Student: The target is a DUF2794 domain-containing protein.

Target sequence: MSLSEDTDPSEQRAAARPAASNAQLSRVTFNRLELHRILNLYGRMVAEGEWRDYAIDFLRDRAVFSVFRRASEVPIYRIEKDPRLARKQGMYSVISATGLILRRGHELERVLLVIDRKLAVV

Starting nanobody: EVQLVESGGGLVQPGGSLRLSCAASGFTFEDYIMSWVRQAPGKGLEWIGRIFLGGTTKYNPSLKSLVTISRDNSKNTLYLQMNSLRAEDTATYYCARHALTNPEMDYWGQGTTVTVSS

Folding the sequences together gives this model.
């Protein structure tokens, strides 16, 4: 059974999430710890002037955190969680603007190091 | 329901300091990026700065030396410390919550008014 329906880009803007949408659809999400790690990285990179904007999409098969240098551009990075890969090369990945997978792995913190070189220096 | 209630505004002399508070309820405060925004009489909205989950801050460059944003997640409270206030800092000050999935502000408080006058 394929859930080919993409989430409306504005689904996340419904901050008071409709109960009906939760009942109809199982979506992959970032859990609280994952979000904190991603958003803390994002905050450091914004403070350093590298990143400007983001969007999060919760899809049927993956969760995607998209990073933008400017709001109307394609993402410069995507951070993805795909549970289907958890028992393979790992469910977390960082993907470049051209679609190249820069790092994939089982531990989000380690995968994020490909774009957070400042944590690796210490 | 989401509520943001600012307080601490009032009359202050030029050169003075003031600390504003924003009490948050109806959501898990520590999970959200928060901002302060102000609006001077007859002017548009001016973003002051935002604070991320881990306490990292980003400020409007024109206000950077005058303001400090902090948060106390145990009290569900956002703070704005303002120093060396001038007449042009007279405004209504709002706290705002950023949406979970993008950096747009989705809920705003009623605002607290700061008047800087000699």
């Amino acid at each position: 059974m394929s859930l080919s329906e993409d989430t409306d880009p504005s689904e996340q803007r419904a901050a008071a999430r409709p109960a009906a949408s939760n009942a109809q659809l199982s979506r992959v999400t970032f859990n609280r710890l994952e979000l904190h790690r991603i958003l803390n990285l994002y905050g450091r990179m914004v403070a350093e002037g590298e990143w400007r904007d983001y969007a999060i999409d919760f899809l049927r098969d993956r969760a995607v955190f998209s990073v933008f240098r400017r709001a109307s551009e394609v993402p410069i990075y995507r951070i993805e969680k795909d549970p289907r890969l958890a028992r393979k090369q790992g469910m977390y990945s960082v993907i470049s603007a051209t679609g190249l997978i820069l790092r994939r792995g089982h531990e989000l913190e380690r995968v994020l190091l490909v774009i957070d070189r400042k944590l690796a220096v210490v | 329901e989401v509520q943001l209630v600012e307080s601490g505004g009032g009359l202050v002399q030029p050169g003075g300091s003031l600390r504003l508070s924003c009490a948050a309820s109806g959501f898990t405060f520590e999970d959200y990026i928060m901002s302060w925004v102000r609006q001077a009489p007859g002017k548009g909205l001016e973003w002051i700065g935002r604070i991320f989950l881990g306490g990292t801050t980003k400020y409007n460059p024109s206000l950077k030396s005058l303001v400090t944003i902090s948060r106390d997640n145990s009290k569900n409270t956002l703070y704005l410390q303002m120093n060396s206030l001038r007449a042009e800092d007279t405004a209504t000050y709002y706290c705002a919550r950023h949406a979970l999935t993008n950096p747009e502000m989705d809920y705003w408080g009623q605002g607290t008014t700061v008047t800087v006058s000699s």

Tutor: All structures and binding changes here are computed predictions, not laboratory measurements.

Student: Does the nanobody's Asp31Lys/Pro103Thr variant hold onto the target as well as the starting design?

Tutor: No, it is predicted to hold on less well. The mutations reverse a charge in CDR1 and replace a rigid proline in CDR3. Neither design has a reliable placement on the target, so contacts cannot explain the loss. The start remains our baseline, the best design so far.

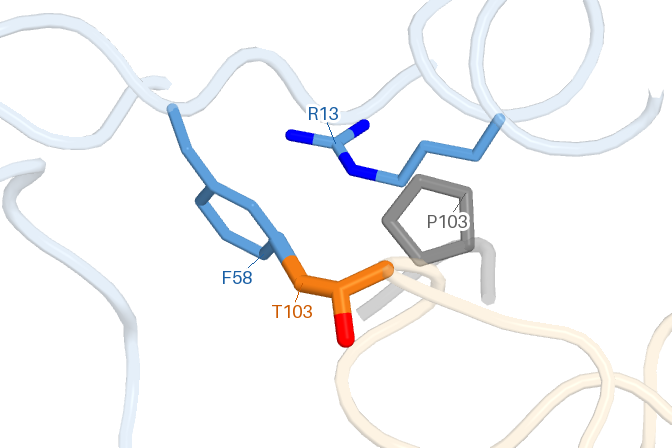
Pro103Thr with target Arg13 and Phe58, designs superposed, showing the old side chain in gray, the new in orange and target residues in blue. Dashes in these pictures mark polar contacts in a single prediction; the description keeps to bonds found in a majority of the models.

Student: What would you expect Leu100Trp/Thr101Tyr to do to the strength of binding?

Tutor: Probably weaken it. Two neighboring CDR3 residues become large aromatics. Such rings can bury plenty of surface when there is room for them, but no dependable binding arrangement emerges.

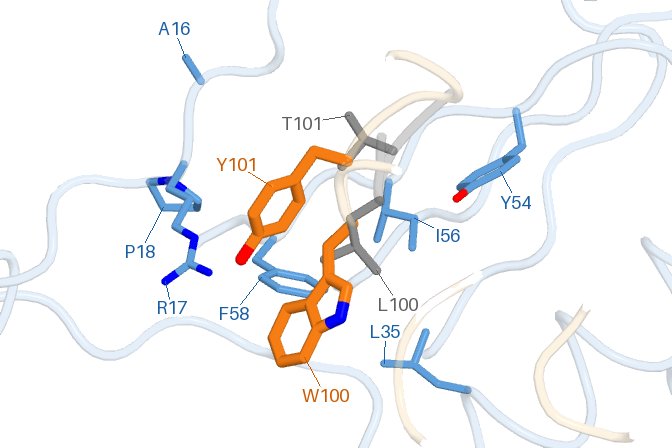
Leu100Trp/Thr101Tyr near target Leu35, Tyr54, Ile56 and Phe58.

Student: For Asp31Tyr/Leu100Glu, which way does binding move?

Tutor: Downward, in the prediction. CDR1 trades an acid for an aromatic ring, while CDR3 trades a hydrophobic side chain for an acid. Where either would sit on the target remains uncertain.

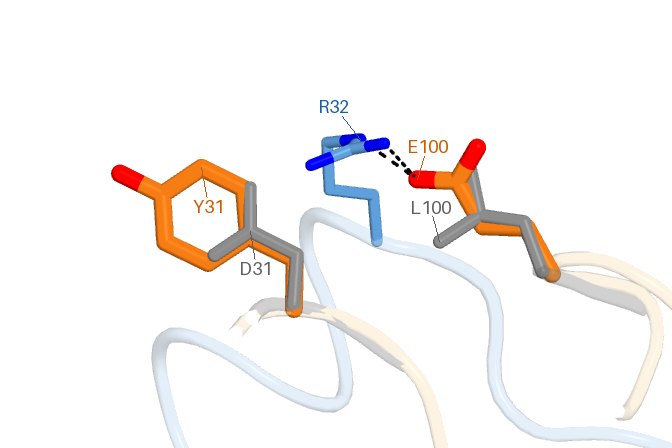
Asp31Tyr/Leu100Glu with target Arg32, designs superposed.

Student: True or false: relative to the baseline, Phe52Ser/Gly54Thr/Ala99Val would favor binding.

Tutor: False; it is predicted to disfavor binding. CDR2 loses an aromatic ring and a flexible glycine, and CDR3 gains a branched side chain. Without a trustworthy complex, I cannot say which matters.

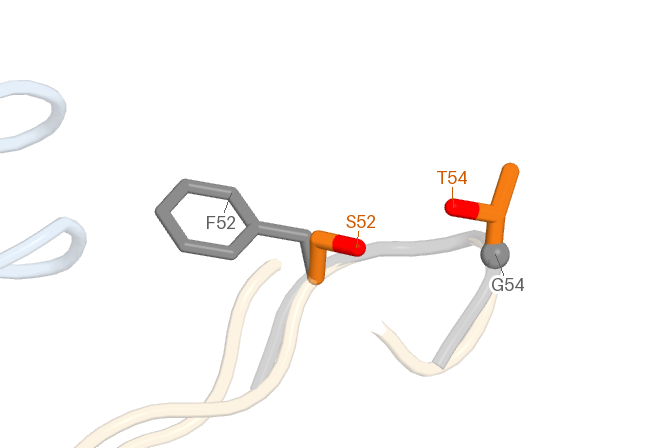
Phe52Ser/Gly54Thr, designs superposed, with no target residue close enough to draw.

Student: Does Phe52Met/Pro103Leu hold on as well as the baseline?

Tutor: No, its modelled hold is weaker. Both positions stay hydrophobic but become more flexible, and the nanobody still finds no definite site.

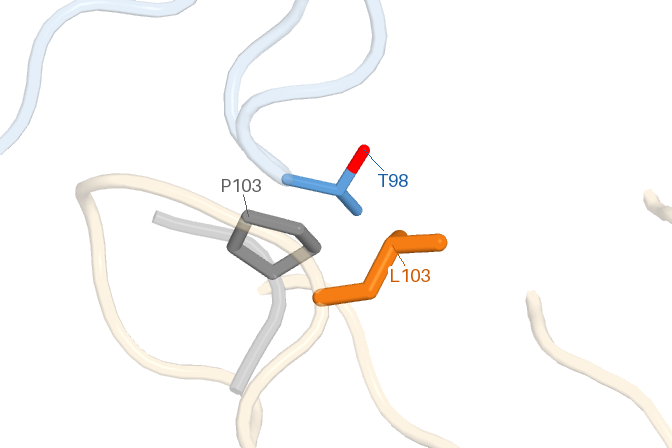
Pro103Leu with target Thr98, designs superposed.

Student: What should I expect from Leu53Gly/Leu100Phe/Asn102Gln?

Tutor: Weaker predicted binding. CDR2 gives up a hydrophobic side chain, while CDR3 gains a ring and a longer amide. The placement is too uncertain to supply a reason.

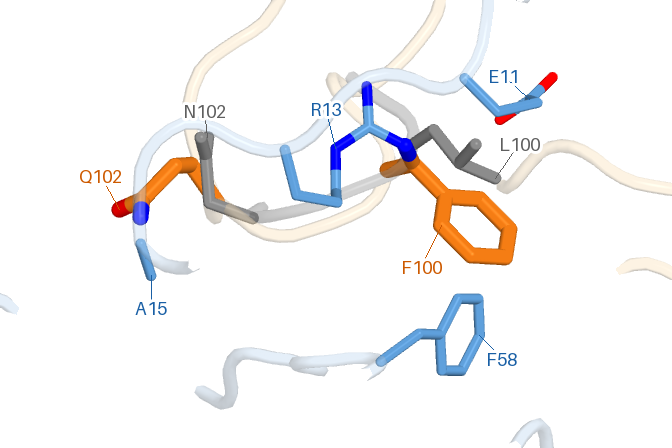
Leu100Phe/Asn102Gln with target Glu11, Arg13, Ala15 and Phe58, designs superposed.

Student: In which direction does Ile33Val/Leu53Ile take binding?

Tutor: Downward, as computed. These are conservative mutations, trimming a carbon in CDR1 and moving a branch point in CDR2. There are no reliable contacts to account for the decline.

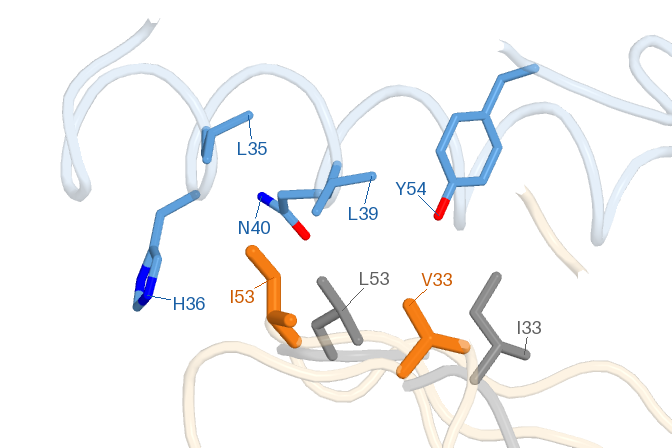
Ile33Val/Leu53Ile near target Leu35, His36, Leu39, Asn40 and Tyr54.

Student: True or false: Glu30Trp/Asp31Lys would favor binding.

Tutor: False; the prediction worsens. Two adjacent CDR1 acids become an aromatic and a base. Every round that removes Asp31 has lost ground so far, hinting that it is useful, though it never changes alone.

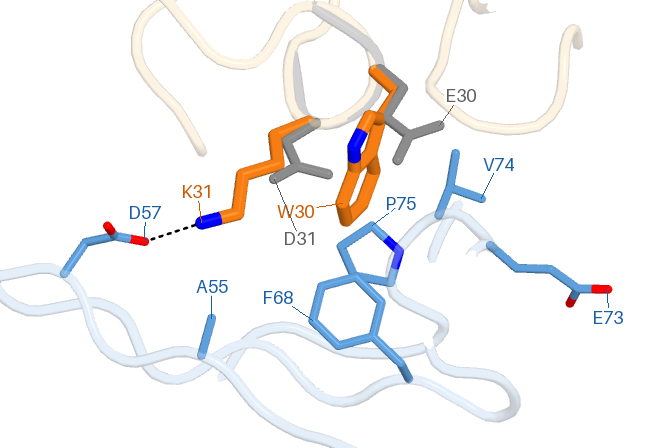
Glu30Trp/Asp31Lys with target Asp57, Phe68 and Glu73, designs superposed.

Student: Does Arg97Ile/Glu104Tyr hold on as well as before?

Tutor: No, it is expected to hold on less well. Opposite charges near the two ends of CDR3 give way to uncharged side chains. That might alter the loop's shape, but the complex remains unresolved.

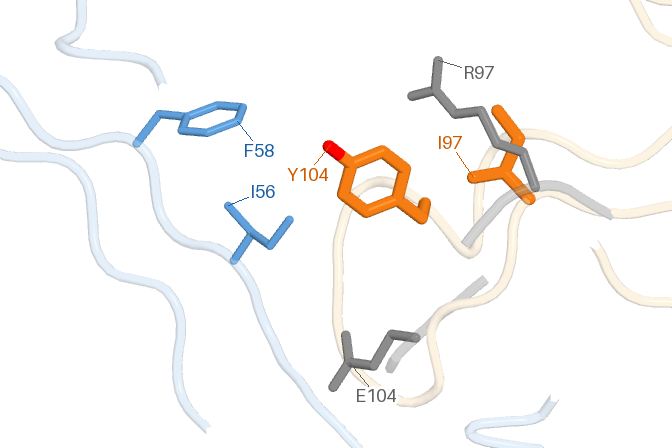
Arg97Ile/Glu104Tyr with target Ile56 and Phe58, designs superposed.

Student: What would Gly54Glu/Thr56Ile/Pro103Leu do to binding, if anything?

Tutor: Probably strengthen it, and the model now places the nanobody with confidence. In CDR2, Glu54 rests against target Asn40, and Ile56 against target Gly43 and Arg44, all helical residues. In CDR3, Leu103 lies against Asp53 and Tyr54 on a target strand.

The larger side chains plausibly help the nanobody span helix and strand together. No single mutation earns the credit, and Pro103Leu brings no gain in its earlier pairing with Phe52Met. All three enter the baseline.

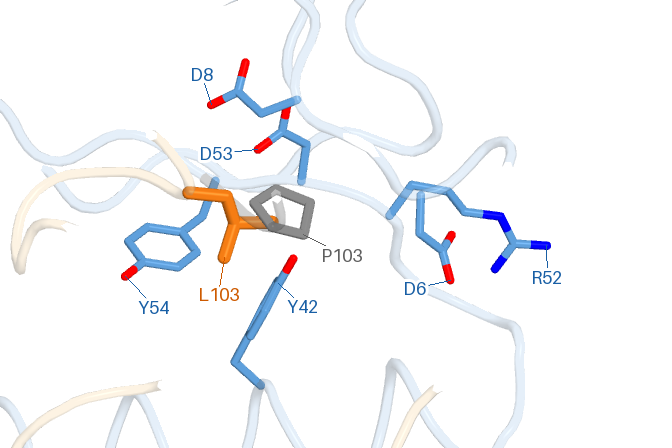
Pro103Leu near target Tyr42, Arg52, Asp53 and Tyr54.

Student: Which way does binding go with Asp31Gln/Thr101Trp?

Tutor: Sharply downward, in the prediction. In the baseline, Asp31 forms a salt bridge with target Arg32 and a hydrogen bond to target His36. Binder Thr101 pairs backbone to backbone with target Ile56 and nestles against that residue and Phe58.

The variant loses its reliable placement. Glutamine lacks the charge for a salt bridge, and tryptophan may be too bulky to let the backbones meet. Either could be responsible, and neither is kept.

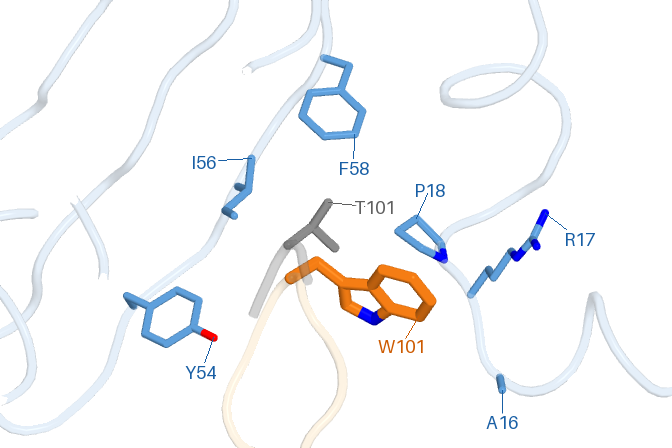
Thr101Trp near target Tyr54, Ile56 and Phe58.

Student: True or false: Glu30Asp/Leu100Ile would favor binding over the baseline.

Tutor: True, and the predicted gain is large. Binder Ile100 keeps leucine's backbone hydrogen bond to target Tyr54 and adds packing against target Leu35, so branching closer to the backbone may suit this hydrophobic spot.

Binder Glu30 has a salt bridge with target Arg32, whereas the shorter Asp30 only grazes Arg32 and His36, so that bridge appears dispensable. The nanobody also shifts, which makes credit harder to assign. Both mutations carry forward.

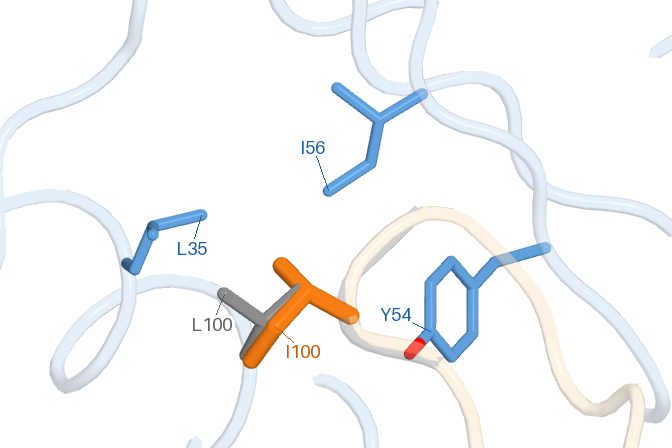
Leu100Ile near target Leu35, Tyr54 and Ile56.

Student: Does Asp31Ser/Phe52Tyr still hold onto the target as well?

Tutor: No, its predicted hold is far weaker, with no dependable placement. Serine cannot reproduce Asp31's salt bridge to target Arg32 and may not reach His36. Binder Phe52 sits against target Tyr42, Gly43 and Val46, where glycine's lack of a side chain lets a ring approach the helix. An added hydroxyl may be hard to accommodate there. The baseline stays.

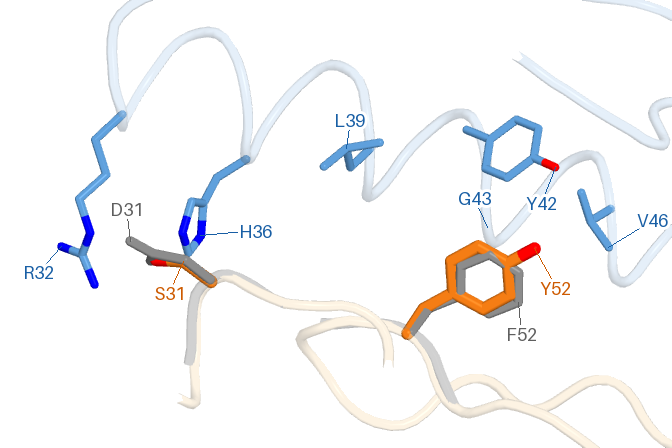
Asp31Ser/Phe52Tyr with target Arg32, His36, Tyr42, Gly43 and Val46, designs superposed.

Student: What do you expect Leu53Ser/Lys58Met to do?

Tutor: I expect it to weaken binding greatly. Binder Leu53 covers target His36 and Leu39, and binder Lys58 leans on target Val46, while the variant has no clear position. Small, polar serine probably sacrifices hydrophobic packing. Methionine could imitate lysine's carbon chain, but losing the charge may matter too. Both are dropped.

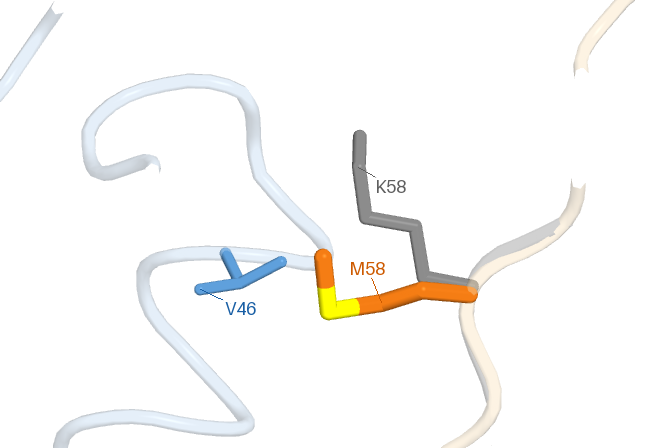
Lys58Met with target Val46, designs superposed.

Student: For Ile100Leu/Leu103Pro, what is the direction of any change?

Tutor: Downward: modelled binding deteriorates. Both positions return to their starting residues, and the nanobody shifts. Leu100 retains the backbone hydrogen bond to target Tyr54 but loses the packing against target Leu35. Pro103 still meets target Asp53 and Tyr54. This supports the value of the Leu35 contact, although proline may also constrain the loop. The baseline keeps Ile100 and Leu103.

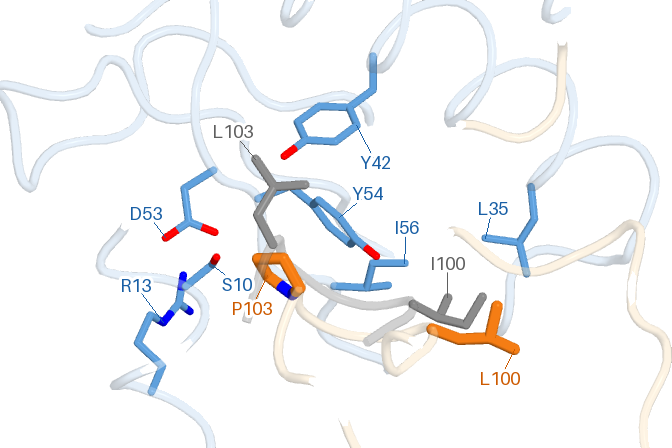
Ile100Leu/Leu103Pro near target Leu35, Asp53 and Tyr54.

Student: True or false: Phe52Tyr/Glu54Tyr/Glu104Asp would favor binding.

Tutor: False; it is predicted to disfavor binding strongly. Binder Tyr52 keeps phenylalanine's partners. Binder Tyr54 still touches target Asn40, but its hydrogen bond moves from there to target His36, which it also lies against. Binder Asp104 gains a salt bridge with target Arg13, where Glu104 only brushes target Arg17.

Meanwhile, the nanobody shifts and its Leu103 loses contact with target Asp53. These contacts do not readily explain so large a loss. Phe52Tyr now appears in two steep declines, making it a suspect, though never tested alone. Nothing carries forward.

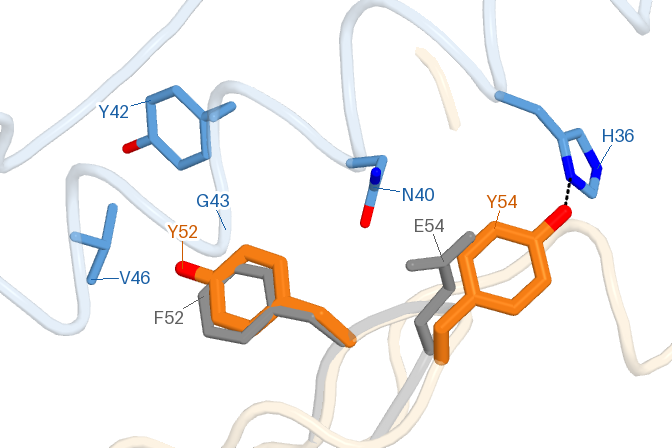
Phe52Tyr/Glu54Tyr with target His36, Asn40, Tyr42, Gly43 and Val46, designs superposed.

Student: Does Phe29Ile/Glu104Arg hold on as well as the baseline?

Tutor: Yes, and far better, according to the prediction. Binder position 29 has no steady target contact with either residue. Arg104 merely skims target Met1 and Ala14, replacing glutamate's faint contact with target Arg17. Elsewhere, binder Glu54's hydrogen bond to target Asn40 becomes one involving backbone.

Direct contacts explain little of this gain. Ile29 might adjust how CDR1 folds, or the charge reversal might alter CDR3's shape or electrostatics, but these are guesses. Both mutations join the baseline.

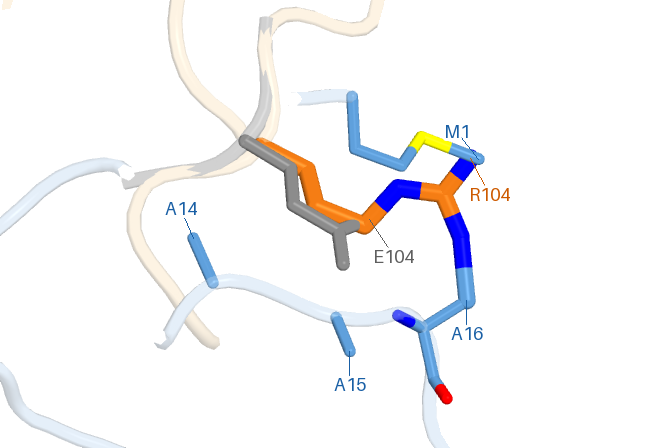
Glu104Arg with target Met1, Ala14, Ala15 and Ala16, designs superposed.

Student: What would you expect of Lys58Glu/Asn102Pro?

Tutor: Much weaker predicted binding, with no reliable placement. Baseline Lys58 rests on target Val46, and baseline Asn102 makes a backbone hydrogen bond to target Tyr54. Proline has no backbone NH and restricts the chain's angles, so it may disrupt that part of CDR3. Glutamate both shortens the side chain at 58 and reverses its charge, which could also contribute. The baseline stands.

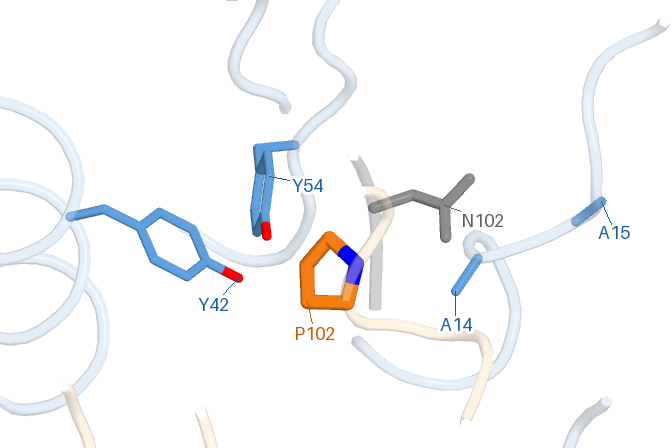
Asn102Pro with target Ala14, Ala15, Tyr42 and Tyr54, designs superposed.

Student: Which way does Asn102Gly/Leu103Pro move binding?

Tutor: Downward, as modelled. Gly102 loses the backbone hydrogen bond and scarcely reaches target Tyr54. Pro103 lies against target Ala14 instead of Tyr54, and the nanobody shifts. A flexible glycine beside a rigid proline plausibly redirects the loop away from that tyrosine. Neither mutation is kept.

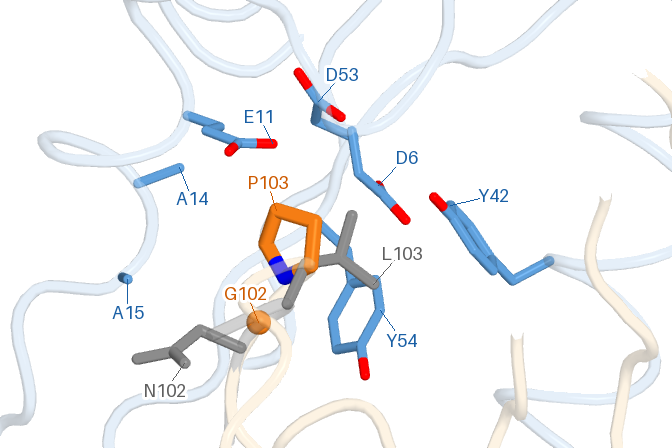
Asn102Gly/Leu103Pro near target Ala14, Tyr42, Asp53 and Tyr54.

Student: Which design comes out best overall?

Tutor: The one carrying Phe29Ile/Glu30Asp/Gly54Glu/Thr56Ile/Leu100Ile/Pro103Leu/Glu104Arg. It is predicted to bind far better than the start, with a confidently modelled interface.

Its sequence is: EVQLVESGGGLVQPGGSLRLSCAASGFTIDDYIMSWVRQAPGKGLEWIGRIFLEGITKYNPSLKSLVTISRDNSKNTLYLQMNSLRAEDTATYYCARHAITNLRMDYWGQGTTVTVSS

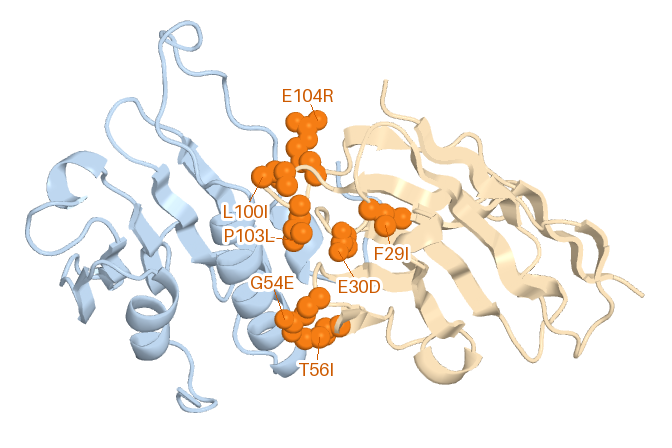
The whole final complex, with the target pale blue, the binder pale orange and side chains that differ from the start as orange spheres.

Student: So what does this target want from a binder?

Tutor: The predictions favor gripping its helix and strand together. Along the helix, they favor an acid at binder position 31, facing target Arg32 and His36, and hydrophobic side chains in CDR2: Phe52 against target Tyr42, Gly43 and Val46, Leu53 against target His36 and Leu39, and Ile56 against target Arg44. Binder Glu54 adds a polar anchor, meeting target Asn40 and, in the final complex, forming a salt bridge with target Arg44.

Along the strand, they favor a CDR3 shaped for backbone hydrogen bonds. Binder Ala99, Ile100 and Asn102 all bond to target Tyr54, while compact Thr101 pairs with target Ile56. Branched hydrophobic side chains complete the fit, with Ile100 on target Leu35 and Leu103 on target Tyr54. Binder Ile29 and Arg104 are favored as a pair, for unclear reasons.

The predictions disfavor variants that remove the binder's acid at 31, put tyrosine at 52 or serine at 53, replace Lys58, add a large ring at 101, or place glycine or proline at 102 or proline at 103. Every round changes several residues, so each single-position preference remains an inference.